# Side-chain replacements in a minibinder against glutathione reductase

The target is glutathione reductase from Bacillota.

Target sequence: MENLFEQIRAFLSAPTENADEFDASDALIWVDWGEEDDAVLGYLNDVLPEAAQIDYECTDSAEERGFDILLKVDGAAHAIPYAADAADRDTTLKAAQEYLAPMYEIRWYMGSLGSDTLAFCVLQAEQWRRLAQEFGAETLDYYFAPIDADSKMFEMDADEVFDLLEQRKQ

Starting binder: RRRRRRFEFTDEELEMMKEIVRSIDLSDESEDEALEELLDYVREEFPEYYEELKEIVEGMFEAFVYWFRRR

In silico complex, binder last:
Amino acid sequence: MENLFEQIRAFLSAPTENADEFDASDALIWVDWGEEDDAVLGYLNDVLPEAAQIDYECTDSAEERGFDILLKVDGAAHAIPYAADAADRDTTLKAAQEYLAPMYEIRWYMGSLGSDTLAFCVLQAEQWRRLAQEFGAETLDYYFAPIDADSKMFEMDADEVFDLLEQRKQ
Amino acid sequence: RRRRRRFEFTDEELEMMKEIVRSIDLSDESEDEALEELLDYVREEFPEYYEELKEIVEGMFEAFVYWFRRR
Repeated sequence: MENLFEQIRAFLSAPTENADEFDASDALIWVDWGEEDDAVLGYLNDVLPEAAQIDYECTDSAEERGFDILLKVDGAAHAIPYAADAADRDTTLKAAQEYLAPMYEIRWYMGSLGSDTLAFCVLQAEQWRRLAQEFGAETLDYYFAPIDADSKMFEMDADEVFDLLEQRKQ
Repeated sequence: RRRRRRFEFTDEELEMMKEIVRSIDLSDESEDEALEELLDYVREEFPEYYEELKEIVEGMFEAFVYWFRRR
């Protein structure tokens, strides 16, 4: 996690100048709009230390979507709360964030808005707090949006994406 | 530069992209057919901006496929 922290810190020191280098960094988890939701959990686990990895299982479902993903915590399994007809990456990411709390936080890299894929970063919650102290919470949240129950990311339609891009121009 | 200027889209580019998304239906196309149809539409409707819009469309193509299939 310390290498990922240093890459994000370097980006925040000069975001405009460092954006291209950061886009190629190991800190970004790139997720296609149409990505399979179990693959998203695998990508998160690729950057998490083994002890913190998300313990999940895919199972069949009678619902129209045909499957569930179970997150296993302390011997209990909890299905990710998808709509009956389809899974979606926002619900997957929100469930992953709840699983990893309070020790780890997933944040949406806002430089990926307007791209073919969206990108996410995972650090320890303490590492995000250190970045907020150094650069200011408003600056941090501008570039790396927290994920909570109200987040809208892959649920945006095209108009919403382009409207948000417009709002973010200064 | 190799990457497009994601943070420097012009207001005209954003408005044209919104019009493209509202005007075309790709829900029944294969991915190869969808890209070809999308670029043909851009070339016909925005010929003066084709090269700029082509780069944007290609850089967002998987998002377009997702949006149209979700409709």

All structures and binding outcomes described here are computed predictions, not measurements.

## The N-terminal loop and the contacting helices

The first candidate combines F7I, L14S and K18E. The binder's loop residue F7 rests against target G111. In helix 1, L14 meets target F162, L165, E166 and K169, while K18 touches F162 and forms salt bridges with target D163 and E166. Relative to the starting design, this candidate is predicted to bind far worse and is dropped. It has no reliable pose; lost hydrophobic bulk and a negative charge facing acids are both plausible causes.

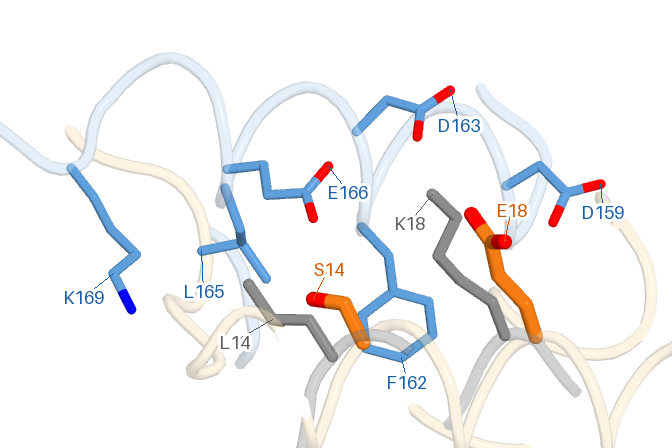
K18E and L14S laid onto the earlier pose near target F162, D163 and E166, with old side chains gray, new ones orange and target residues blue. Dashes in these pictures mark polar contacts in a single prediction; the description keeps to bonds found in a majority of the models.

Next is R3P, at a loop arginine that only grazes target D23 and W30. The binder is predicted to outperform the starting design by a wide margin, and R3P is kept. P3 lies against target W30 and S115, and binder R1 gains a backbone hydrogen bond with W30 and salt bridges to target D32 and D116. Proline probably stiffens the loop while offering its ring to the tryptophan.

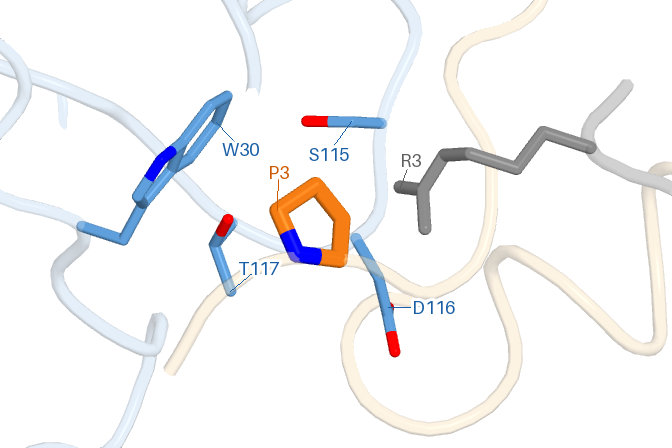
R3P near target W30 and S115, with the old binder laid onto the new pose.

R22E, G59M and Y66R come together. R22 in helix 1 pairs with target D159; in helix 3, G59 skims target D116, and Y66 lies against target W33 and G34 and hydrogen-bonds to R89. Versus the best design so far, predicted binding is far worse, with no dependable placement, and the set is discarded. Both E22 and R66 could face like charges, though neither is tested alone.

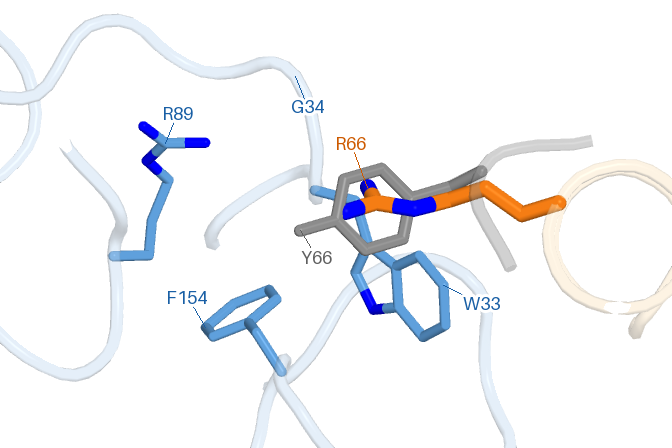
Y66R beside target W33, G34 and R89.

F9L alters a loop residue that touches target F162 and L165 and makes a backbone hydrogen bond to K169. The binder is now expected to bind less readily than the best design so far, so F9 stays. Leucine keeps the hydrogen bond and the F162 contact but loses L165, suggesting that the larger ring spans this patch better.

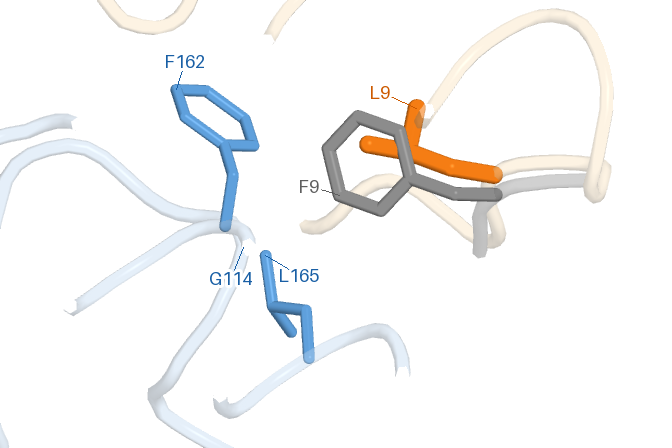
F9L near target G114, F162 and L165.

The next candidate carries D11S, L14I and W67M. In helix 1, D11 forms a salt bridge with target K169, and L14 touches target L165, E166 and K169. In helix 3, W67 meets target W33, D157, A158, V161 and F162. Relative to the best design so far, the candidate is predicted to bind better, and all three replacements carry forward. S11 hydrogen-bonds to target E166, I14 contacts target F162, L165 and E166, and M67 retains target W33, D157 and A158. The hydrophobic fit may improve, but no single replacement can be credited.

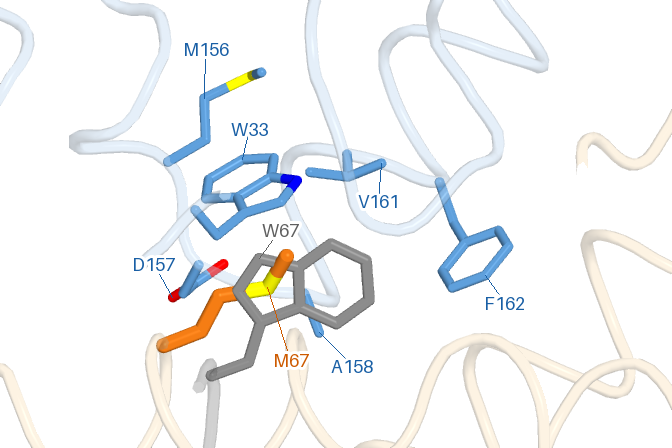
W67M among target W33, D157, A158 and V161.

R6K and M60S follow. Loop residue R6 pairs with target D23, touches W30 and S115, and hydrogen-bonds to the G111 backbone; M60 in helix 3 covers target G114 and S115. The modelled binder greatly underperforms the best design so far and is set aside. Its pose shifts: K6 keeps only the G111 bond, S60 hydrogen-bonds to target D116, and binder P3 leaves W30. Losing either the salt bridge or methionine's bulk could unseat the loop.

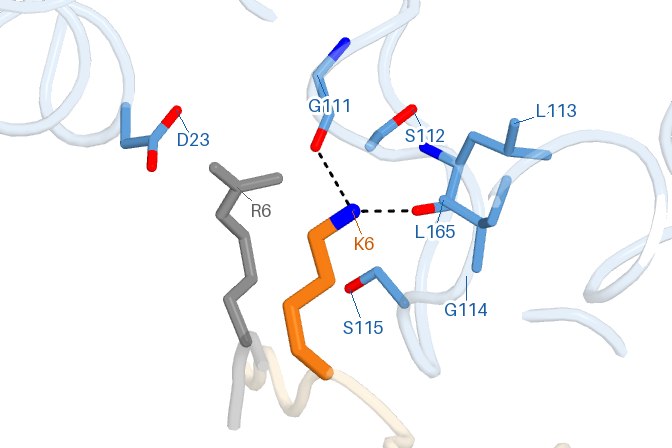
R6K near target D23, G111 and S115.

R1N, M17L and Y66R span the loop and both contacting helices. R1 brushes target W30, M17 touches target F162, and Y66 engages target W33, G34 and R89. Versus the best design so far, computed binding is far worse, no clear pose emerges, and nothing is kept. Y66R has now appeared in two large losses, hinting that W33 favors an aromatic neighbor, although other replacements accompany it each time.

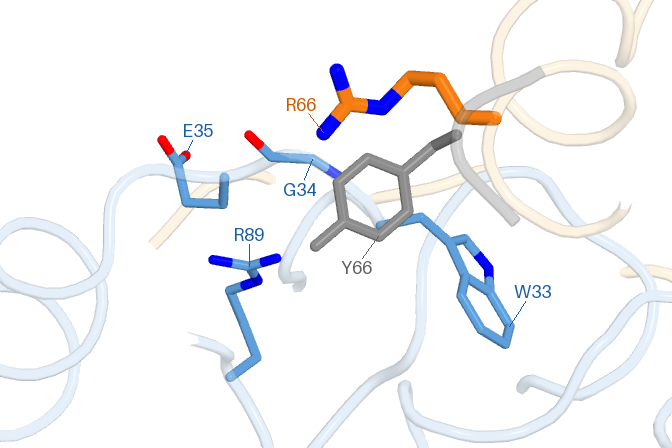
Y66R laid onto the earlier pose near target W33, G34 and R89.

R1E, R4M and T10L all fall in the loop. R1 lightly contacts target W30, R4 holds target D116 by a salt bridge and a backbone hydrogen bond, and T10 grazes target K169. The binder is now predicted to bind far less readily than the best design so far and is dropped. No trustworthy pose results, but removing positive charge beside an acidic surface is a likely contributor.

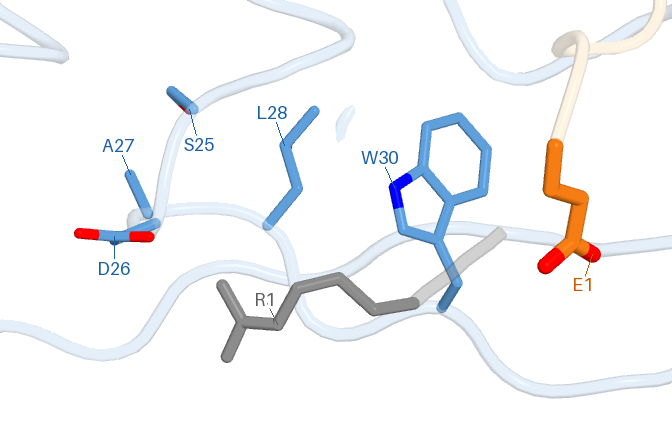
R1E laid onto the earlier pose near target D26 and W30.

Another candidate combines S11D, K18V and R70K. S11 hydrogen-bonds to target E166, K18 touches target F162 and pairs with D163, and R70 in helix 3 hydrogen-bonds to the backbone of target F154 and E155. Relative to the best design so far, it is expected to bind far worse and is discarded without a convincing pose. D11 could repel target E166, valine cannot form a salt bridge, and lysine may bridge backbone carbonyls less well than arginine.

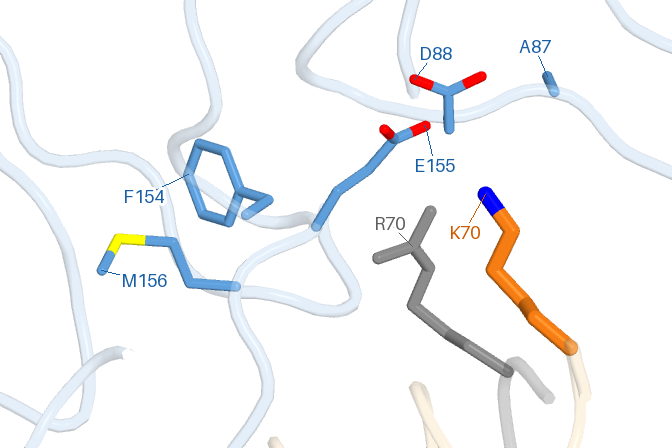
R70K beside target F154, E155 and M156.

## Around target G114, A158 and F162

F9L returns, now in a binder containing S11, I14 and M67. Here F9 touches target G114, F162 and L165, with its backbone bonded to K169. The modelled binder performs about like the best design so far, which stays unchanged. L9 retains only the F162 contact and the backbone bond, so the cost of losing the ring seems to depend on the surrounding residues.

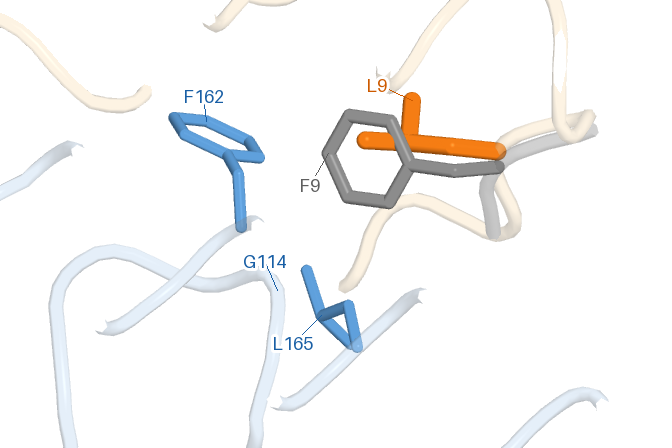
F9L with target G114, F162 and L165.

F7Y adds a hydroxyl to a loop residue whose backbone hydrogen-bonds to that of target G114. Versus the best design so far, it is predicted to bind about equally well, and F7 stays. Y7 only skims target G114 and S115, so the hydroxyl apparently finds no useful partner.

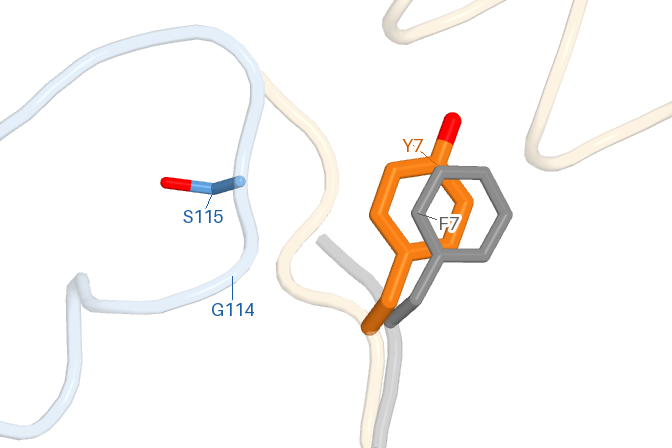
F7Y next to target G114 and S115.

V21I, A63L and F64R arrive together. V21 in helix 1 touches target A158; in helix 3, A63 sits against target W33 and D116, and F64 against target A158 and F162. The binder is now expected to bind far less readily than the best design so far and is not kept. Its placement is unresolved. Leucine may crowd the space that alanine fills, and arginine may bury a charge in a nonpolar patch.

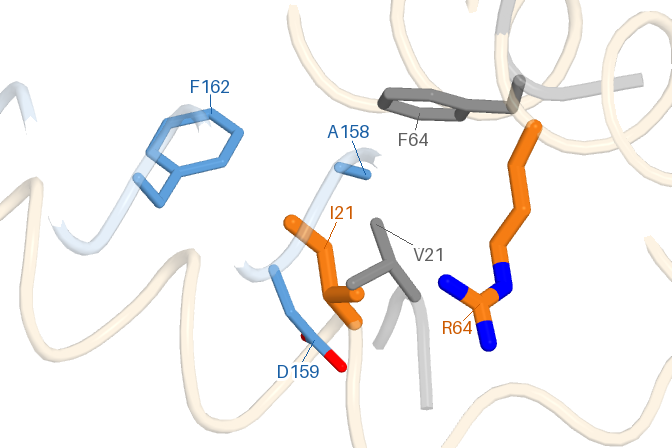
V21I and F64R near target A158, D159 and F162.

## The loop beside target W30 and K169

The next replacements are P3R, T10S and E31D. P3 rests on target W30 and S115, T10 grazes target K169, and E31 in helix 2 has no lasting target contact. Relative to the best design so far, the candidate is predicted to bind worse and is dropped. R3 finds no stable partner, S10 still grazes K169, and D31 remains uninvolved. Binder F7 also loses its backbone bond to target G114. Given the earlier gain from R3P alone, losing proline is the likeliest cause.

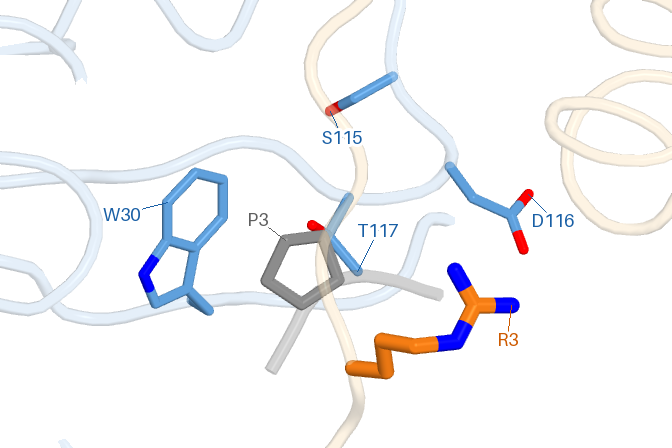
P3R near target W30, S115 and D116.

T10E changes that same loop threonine, at the fringe of target K169, on its own. In the prediction, the binder underperforms the best design so far, and T10 stays. E10 forms no salt bridge with the lysine and still only brushes it. Elsewhere, binder A63 loses its packing against target D116 while K18 gains contact with target D159. These contacts do not clearly explain the decline.

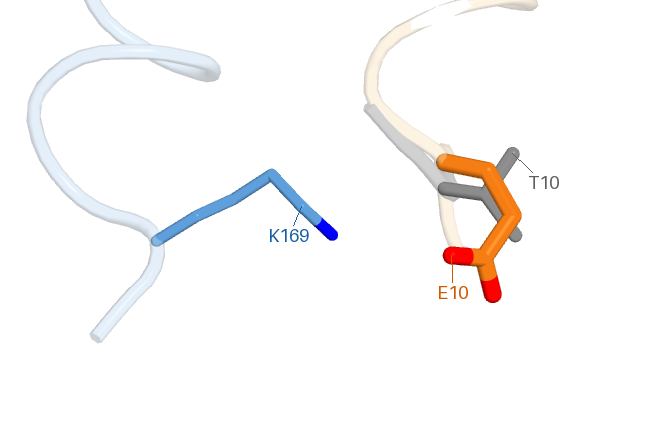
T10E beside target K169.

## Helix 1 and helix 3

V21L lengthens the helix 1 side chain that touches target A158. Versus the best design so far, computed binding is about equal, and the replacement is not adopted. L21 reaches target F162 as well as A158, while binder R70 loses its bond to the target F154 backbone. Extra hydrophobic bulk here seems to bring little.

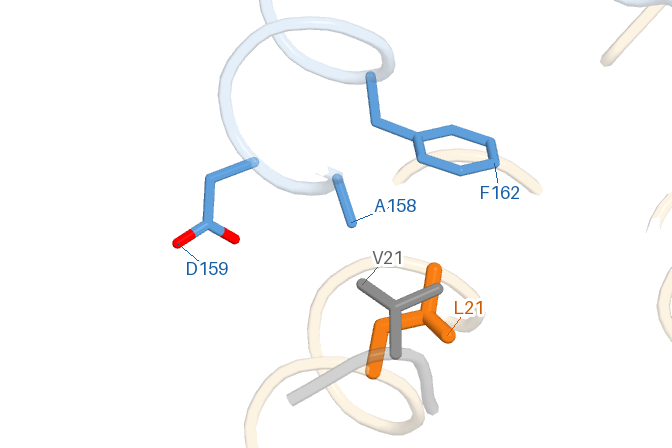
V21L near target A158, D159 and F162.

M60L replaces the helix 3 methionine lying against target G114 and S115. The binder is predicted to bind much as before, so the best design so far keeps M60. L60 contacts target S115 and D116. Another sizable nonpolar side chain appears to be tolerated, whereas serine here was part of a large loss.

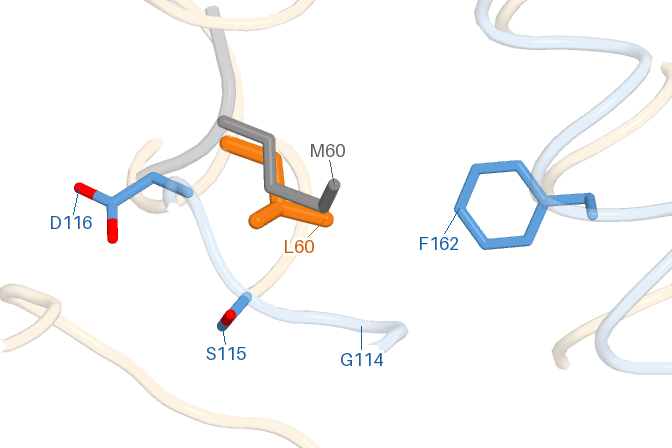
M60L near target G114, S115 and D116.

V21S is paired with F68I. V21 touches target A158, and F68 in helix 3 makes no consistent target contact. Relative to the best design so far, this candidate is expected to bind better, and both replacements are kept. S21 only skims target A158 and D159, and I68 stays out of the interface. Binder R1 gains backbone hydrogen bonds to target D32 and T117, and K18 reaches target D159, though R4 loses its salt bridge to target D116. A small polar residue may suit the acidic edge, but the local contacts do not explain the gain, and neither replacement is isolated.

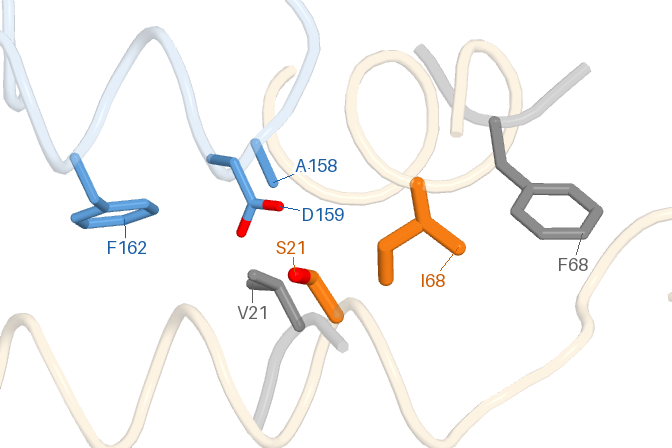
V21S and F68I with target A158, D159 and F162.

## The whole interface

The best design overall carries R3P, D11S, L14I, V21S, W67M and F68I. It has a confidently modelled interface and is predicted to bind far better than the start.

Final binder: RRPRRRFEFTSEEIEMMKEISRSIDLSDESEDEALEELLDYVREEFPEYYEELKEIVEGMFEAFVYMIRRR

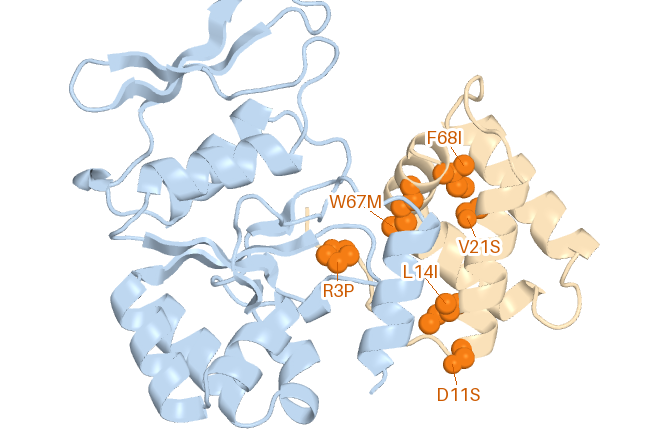
The final complex, with the target pale blue, the binder pale orange and side chains that differ from the start as orange spheres.

The predictions favor a positively charged N-terminal loop with proline at position 3, against target W30 and S115. That proline is the clearest single gain. Around it, binder R1 pairs with target D32 and D116, and R6 with target D23.

On the target's hydrophobic patch around F162 and L165, they favor nonpolar binder residues: F9, I14, M17 and F64. At its acidic rim, binder K18 and R22 supply opposite charges for target D163 and D159, and S11 offers a hydrogen bond to target E166. Around target W33, the favored binder has a small A63, an aromatic Y66 and a flexible M67. Binder position 60 accepts methionine or leucine, and position 21 need not be hydrophobic.

The predictions disfavor glutamate at binder position 10, and leucine at 9 is at best neutral. They also argue against stripping positive charge from the loop or helix 1, or putting arginine in place of F64 or Y66, although that evidence comes from combined replacements.